# A minibinder against a tyrosine-centred face of an eL8/eL30-family protein

A tyrosine on one of the target's helices stood at the heart of this site, accompanied by a second tyrosine, leucines, and positively charged arginines and lysines. The target was a ribosomal protein eL8/eL30/eS12/Gadd45 domain-containing protein from Opisthokonta, and the binder was a helical design of 64 residues.

Target sequence: MAKKKQVLEGISFKLPLAIKTGKYAVGYRQTLRLLRKNEVKYLVVAANFPSVLRKKLEYYSALLGDLPLTIYSGNNNELAKLCEFKHRASVVSILDEGEADLLGIQG

Starting design: SEEEEYEEEEDEEDNRILISRLVKNARAKNPGASKREIYRRVYNMIKDDAALVRVLLEYYEEEQ

Co-folded model of the target and the binder:
């Protein structure tokens, strides 16, 4: 099971940067499809994401060699706002960090 | 990239895919372990999820 990570100033800056400069997907089901293809490098979930579904993502994280998973301190509305998405977002998967170093501070 | 979020619900096929992966991974990490030992290890990981337990038991009965 992935450990709860401390919410740092870096994630609030790094996540939008990764989205702007890298590759990402939004949504639980799309994230499952990408995890099955081993294309995900980093997972972020909103604080109000259902724990049953978060556990599924944690199982995939373990399968893929402890893939980083961060629980964002905000709910799905706040996560979407951070990322400047048009719709609420409970799960954001990062496929390519771009210029962000998501693993640096948190890894 | 997709920005819409659909209903977040469990799906039986998603659970079957996950169980298949967990069993395969447990087997790869424990090459000398018996079928019973492999499934016991996976069970201990997921035992709080009744839907996954049901799928695991089905896989156990179907495997030679």
């Amino acid at each position: 099971m992935a450990k709860k990570k401390q919410v740092l100033e870096g994630i609030s800056f790094k996540l939008p940067l990764a989205i702007k400069t890298g590759k990402y997907a939004v949504g639980y089901r799309q994230t499952l499809r990408l995890l099955r293809k081993n294309e995900v490098k980093y997972l972020v979930v909103a604080a109000n994401f259902p724990s049953v579904l978060r556990k599924k993502l944690e199982y995939y994280s373990a399968l893929l060699g402890d893939l980083p998973l961060t629980i964002y301190s905000g709910n799905n509305n706040e996560l979407a706002k951070l990322c400047e998405f048009k719709h609420r977002a409970s799960v954001v998967s990062i496929l390519d960090e771009g210029e962000a170093d998501l693993l640096g501070i948190q890894g | 990239s997709e920005e819409e979020e659909y209903e977040e619900e469990e799906d039986e096929e998603d659970n079957r895919i996950l169980i298949s992966r967990l069993v395969k991974n447990a087997r790869a990490k424990n090459p000398g372990a018996s079928k019973r030992e492999i499934y016991r290890r996976v069970y201990n990981m997921i035992k709080d999820d009744a839907a996954l337990v049901r799928v695991l038991l089905e896989y156990y009965e179907e495997e030679q």

All structures and changes in binding were computed predictions, with nothing measured at the bench.

That tyrosine was the target's Tyr59, and the binder's Leu18, Ile46 and Leu52 gathered against it. The binder's second helix supplied much of the interface, presenting acidic side chains to the target's Arg29, Arg36 and Lys56 at one end and lying against the target's Leu63 at the other. A script chose the substitutions, making each variant from the running best.

## The second helix and its neighbours

The first variant put glycine in place of Leu22 and proline in place of Met45, and the modelled interaction got weaker. Leu22, in the second helix, had rested against the target's Leu63, while the backbone of Met45, in the third, had hydrogen-bonded to the target's Tyr59. The variant could not be placed reliably on the target. Both new residues tend to destabilize helices, so either could have been responsible.

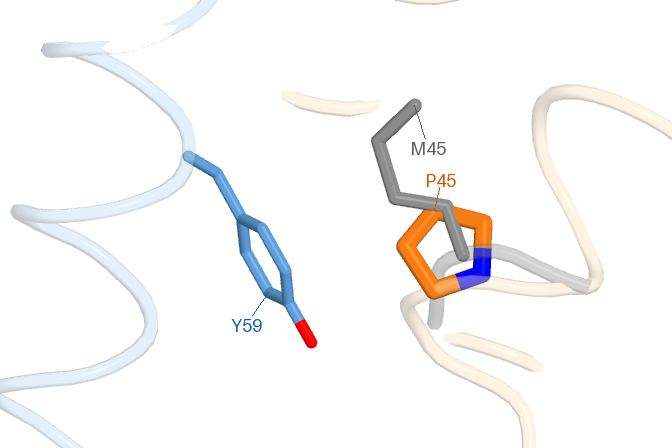
Proline (orange) in place of Met45 (gray) by the target's Tyr59 (blue), with the variant laid onto the earlier pose. Dashes in these pictures mark polar contacts in a single prediction; some don't hold up in repeat predictions, and the text doesn't count them.

Proline in place of Arg21 was predicted to be strongly deleterious. The arginine had lain along the target's Arg36 and hydrogen-bonded to its backbone, and no convincing binding mode remained afterwards. Proline, which lacks an amide hydrogen, probably distorted the second helix.

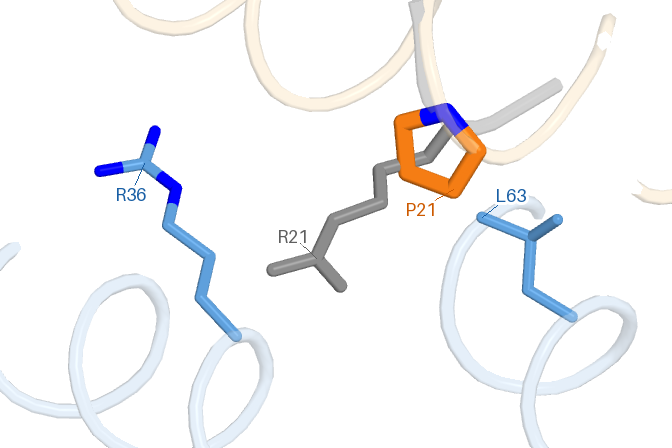
Proline in place of Arg21, superposed on the earlier pose, with the target's Arg36 and Leu63.

With serine in place of Ala51, in the fourth helix, the modelled interaction got stronger. Alanine had made no persistent contact, and serine only grazed the target's Lys56. A hydroxyl may suit that charged neighbour, though so faint a contact explains little. This variant replaced the starting design as the running best.

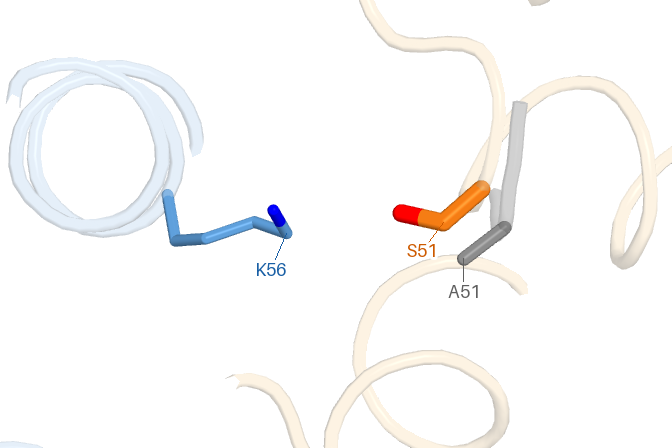
Serine in place of Ala51, with the target's Lys56.

Phenylalanine in place of Glu2, in the first helix, was predicted to be neutral and was not kept. The glutamate had had no regular partner on the target, and the ring merely brushed the target's Asn76, Asn77 and Arg88, presumably burying too little surface to matter.

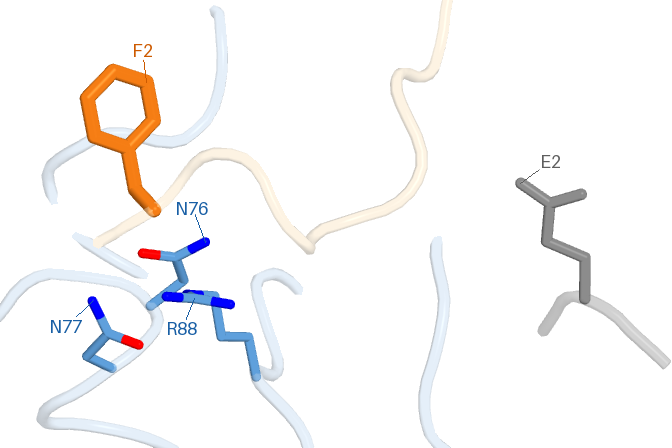
Phenylalanine in place of Glu2 near the target's Asn76, Asn77 and Arg88, with the old binder laid onto the new pose.

## Around the target's Arg36 and Tyr60

Phenylalanine in place of Ile17 made the modelled interaction much weaker. The isoleucine, on the second helix, had leaned on the target's Arg36, whereas the variant found no well-defined position. The larger, rigid ring may have been hard to accommodate.

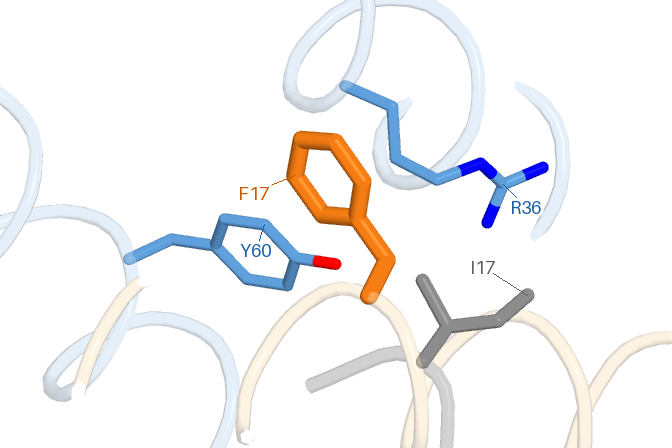
Phenylalanine in place of Ile17, with the target's Arg36 and Tyr60.

Aspartate in place of Asn15, together with leucine in place of Arg21, was predicted to be beneficial. Asn15 had only skimmed the target's Lys56, but Asp15 formed a salt bridge with it. Leu21 gave up the arginine's contacts with the target's Arg36 and settled against the target's Leu63. The binder also shifted, and its Glu10 exchanged a salt bridge to the target's Lys56 for packing and a salt bridge with the target's Arg29. Adding an acid and replacing a positive charge with a hydrophobic group both made sense on this basic, partly nonpolar surface, but their contributions could not be separated. Both entered the running best.

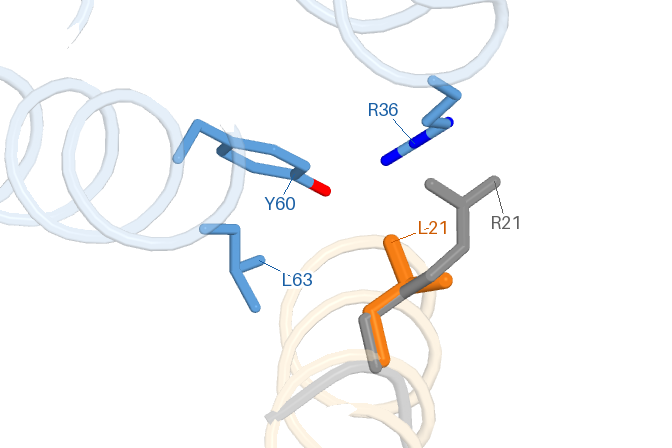
Leucine in place of Arg21, with the target's Arg36, Tyr60 and Leu63.

Histidine in place of Glu5 and isoleucine in place of Leu21 sharply weakened the modelled interaction. Glu5, in the first helix, had made no lasting contact, while Leu21 had met the target's Leu63, and the variant could no longer be placed with confidence. I would suspect isoleucine, whose branch near the backbone changes how it packs, although histidine was not ruled out.

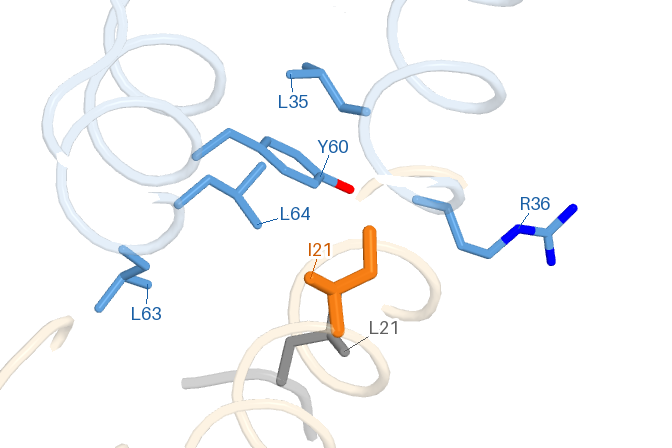
Isoleucine in place of Leu21, with the target's Leu35, Arg36, Tyr60, Leu63 and Leu64.

Phenylalanine in place of Ile17, now tried on the newer running best, was predicted to be deleterious. This time the ring preserved the packing on the target's Arg36 and also reached the target's Tyr60. The contacts alone did not explain the loss, but touching more of the target evidently did not guarantee a better fit.

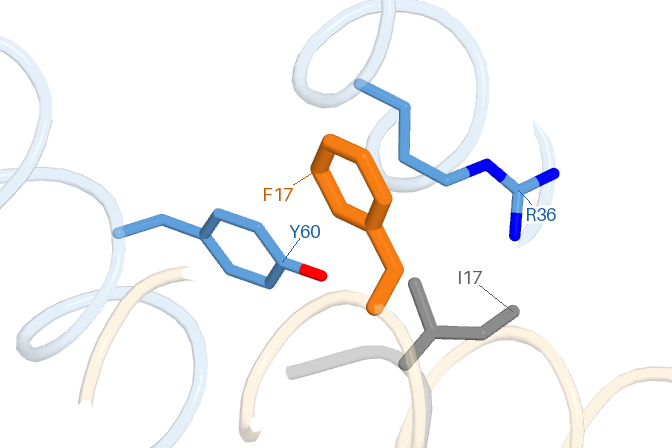
Phenylalanine in place of Ile17, beside the target's Arg36 and Tyr60.

## The target's Tyr59 and the nearby arginines

Glutamate in place of Met45 left the modelled interaction about the same, so methionine stayed. In the running best it had packed against the target's Tyr59, whereas glutamate hydrogen-bonded to that residue through its backbone. Such a bond needs no particular side chain, which may account for the tolerance.

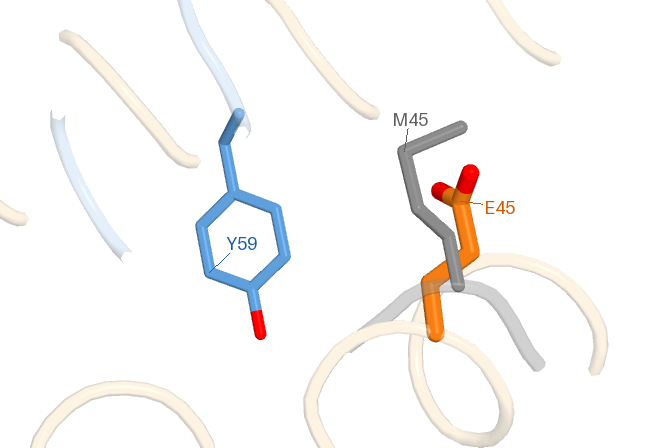
Glutamate in place of Met45, with the target's Tyr59.

A variant with proline in place of Asp14 and arginine in place of Asn25 was predicted to be severely deleterious. Asp14 had formed salt bridges with the target's Arg29 and Arg36 while touching its Leu32, and Asn25 had lain against the target's Leu63. No dependable arrangement of the complex survived. Lost charge pairing, a strained second helix and an added positive charge near a basic surface were all plausible causes.

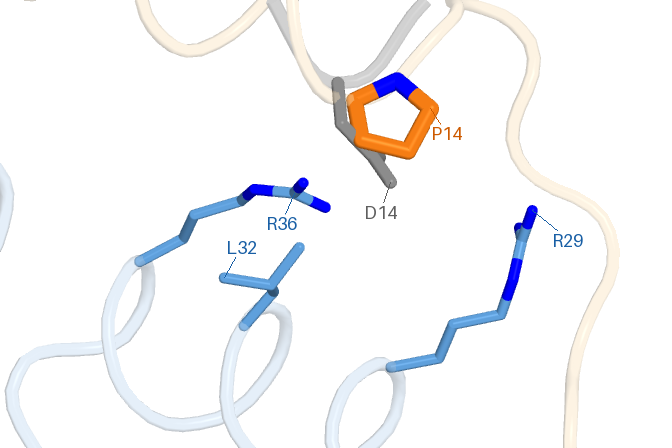
Proline in place of Asp14, with the target's Arg29, Leu32 and Arg36.

With glutamine in place of Glu5 and tyrosine in place of Leu18, the modelled interaction became far weaker. Glu5 had no steady partner, but Leu18 had nestled among the target's Lys56, Tyr59 and Tyr60. The variant's placement became uncertain, most likely because a bulky, polar-tipped ring did not fit there, though neither substitution was tested alone.

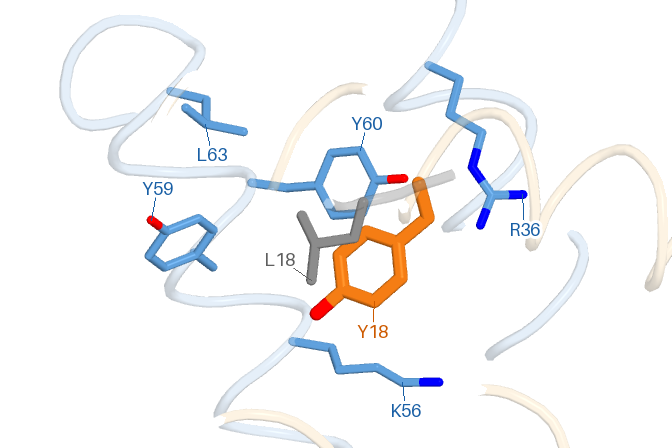
Tyrosine in place of Leu18, with the target's Arg36, Lys56, Tyr59, Tyr60 and Leu63.

Tyrosine in place of Glu2, paired with phenylalanine in place of Ile17, weakened the modelled interaction. Position 2 made no sustained contact before or after, and Phe17 again added the target's Tyr60 to the existing contact with its Arg36. Having fared poorly twice on its own, Phe17 was the likelier cause.

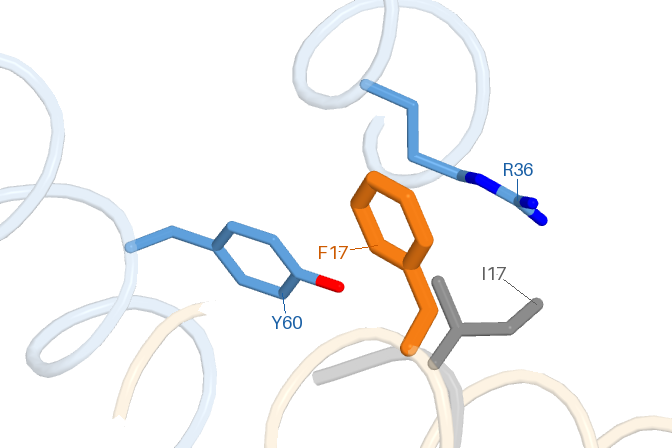
Phenylalanine in place of Ile17, shown with the target's Arg36 and Tyr60.

## The edges of the interface

Phenylalanine in place of Glu2 with threonine in place of Glu8 was predicted to be beneficial, and both were carried forward. Glu8, in the loop before the second helix, had by then lost its initial contacts with the target's Phe49 and Ser90. Thr8 hydrogen-bonded to the target's Arg29, while position 2 still had no steady contact. This pointed towards threonine, although Phe2 had been tested alone only on an earlier design.

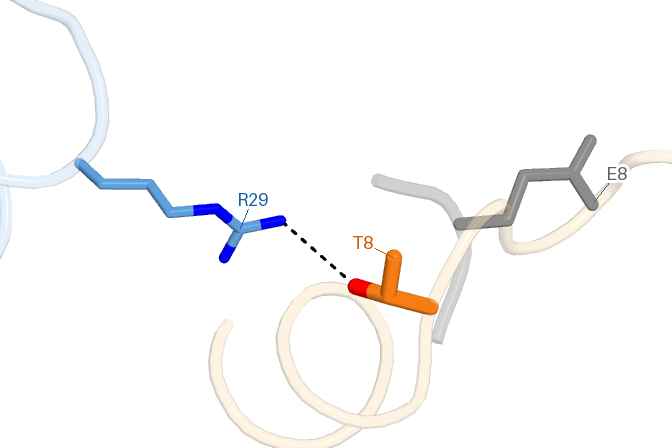
Threonine in place of Glu8, with the target's Arg29.

Valine in place of Leu22 weakened the modelled interaction greatly. Leucine had reached the target's Leu63, and with valine the binder had no reliable seat. Valine is shorter and less comfortable in a helix, so hydrophobicity alone was apparently insufficient here.

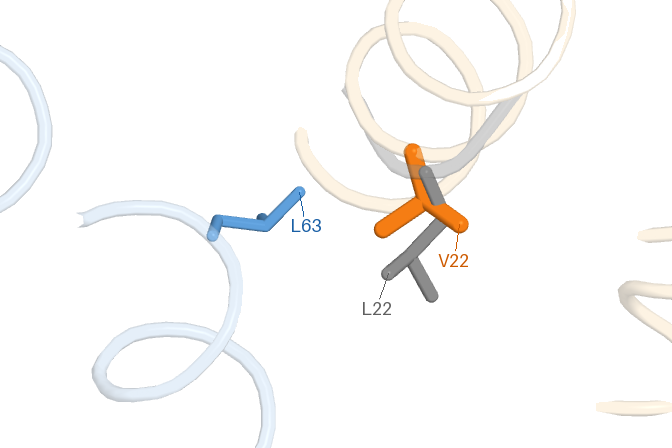
Valine in place of Leu22, overlaid on the earlier pose, with the target's Leu63.

Leucine in place of Glu12 strengthened the modelled interaction and joined the running best. Neither residue consistently touched the target, so the contacts offered no explanation. Leucine might have steadied the second helix by easing repulsion within a very acidic stretch.

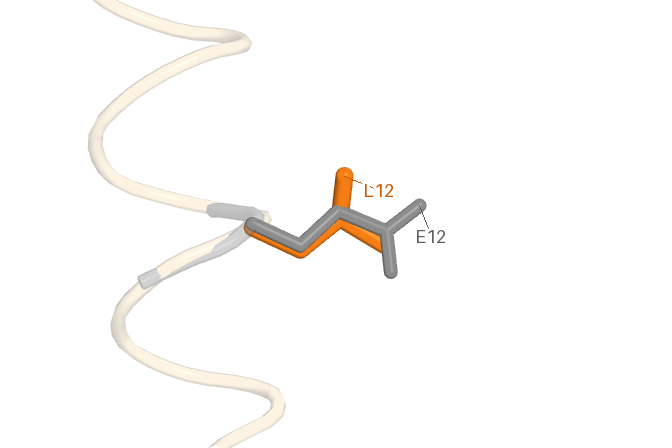
Leucine in place of Glu12, with no target residue close enough to draw.

Threonine in place of Ser51 was predicted to be neutral, and serine was retained. By this stage neither side chain had a stable contact with the target, consistent with little effect from swapping one small hydroxyl-bearing residue for another.

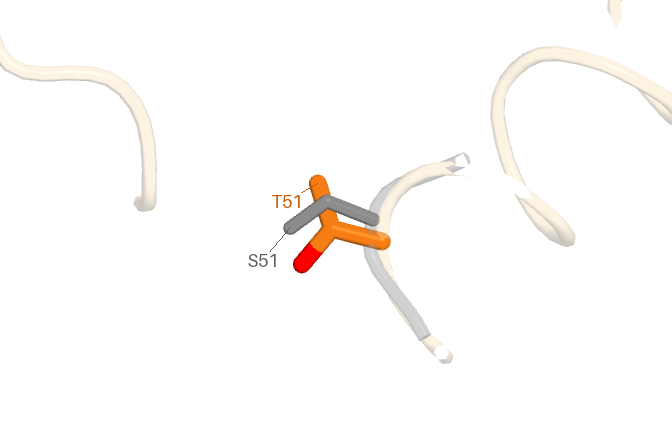
Threonine in place of Ser51, with no target residue near enough to show.

## The interface as a whole

The best design carried Phe2, Thr8, Leu12, Asp15, Leu21 and Ser51, and its modelled interaction was far stronger than that of the starting design.

Final design: SFEEEYETEEDLEDDRILISLLVKNARAKNPGASKREIYRRVYNMIKDDASLVRVLLEYYEEEQ

Its interface was predicted with confidence, although some details differed from earlier models. Phe2 now rested on the target's Pro50, Leu21 lay against the target's Tyr60, and the hydrogen bond from Thr8 was no longer among the steady contacts.

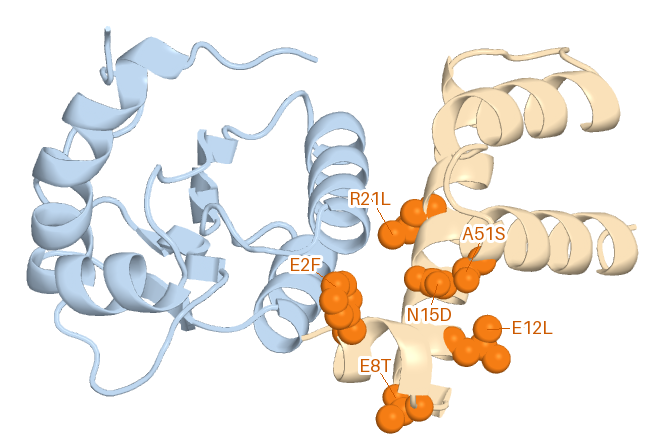
The final complex, with the target pale blue, the binder pale orange and side chains that differ from the start as orange spheres.

Against this target, the predictions favored an unbroken helix with an acidic end and a closely fitted aliphatic face. Carboxylates met the target's basic residues: the binder's Asp11 paired with Arg29, its Asp14 with Arg29 and Arg36, and its Asp15 with Lys56. Binder leucines at 18, 21 and 22 covered the target's Tyr59, Tyr60 and Leu63, flanked by Ile17 and Asn25, while the binder's Met45, Ile46 and Leu52 closed around the target's Tyr59. Binder position 45 tolerated glutamate, and position 51 accepted serine or threonine.

The predictions disfavored phenylalanine at 17, proline at 21 and valine at 22. On the less certain evidence of paired substitutions, they also argued against tyrosine at 18, isoleucine at 21, arginine at 25, and glycine or proline elsewhere in the contacting helices.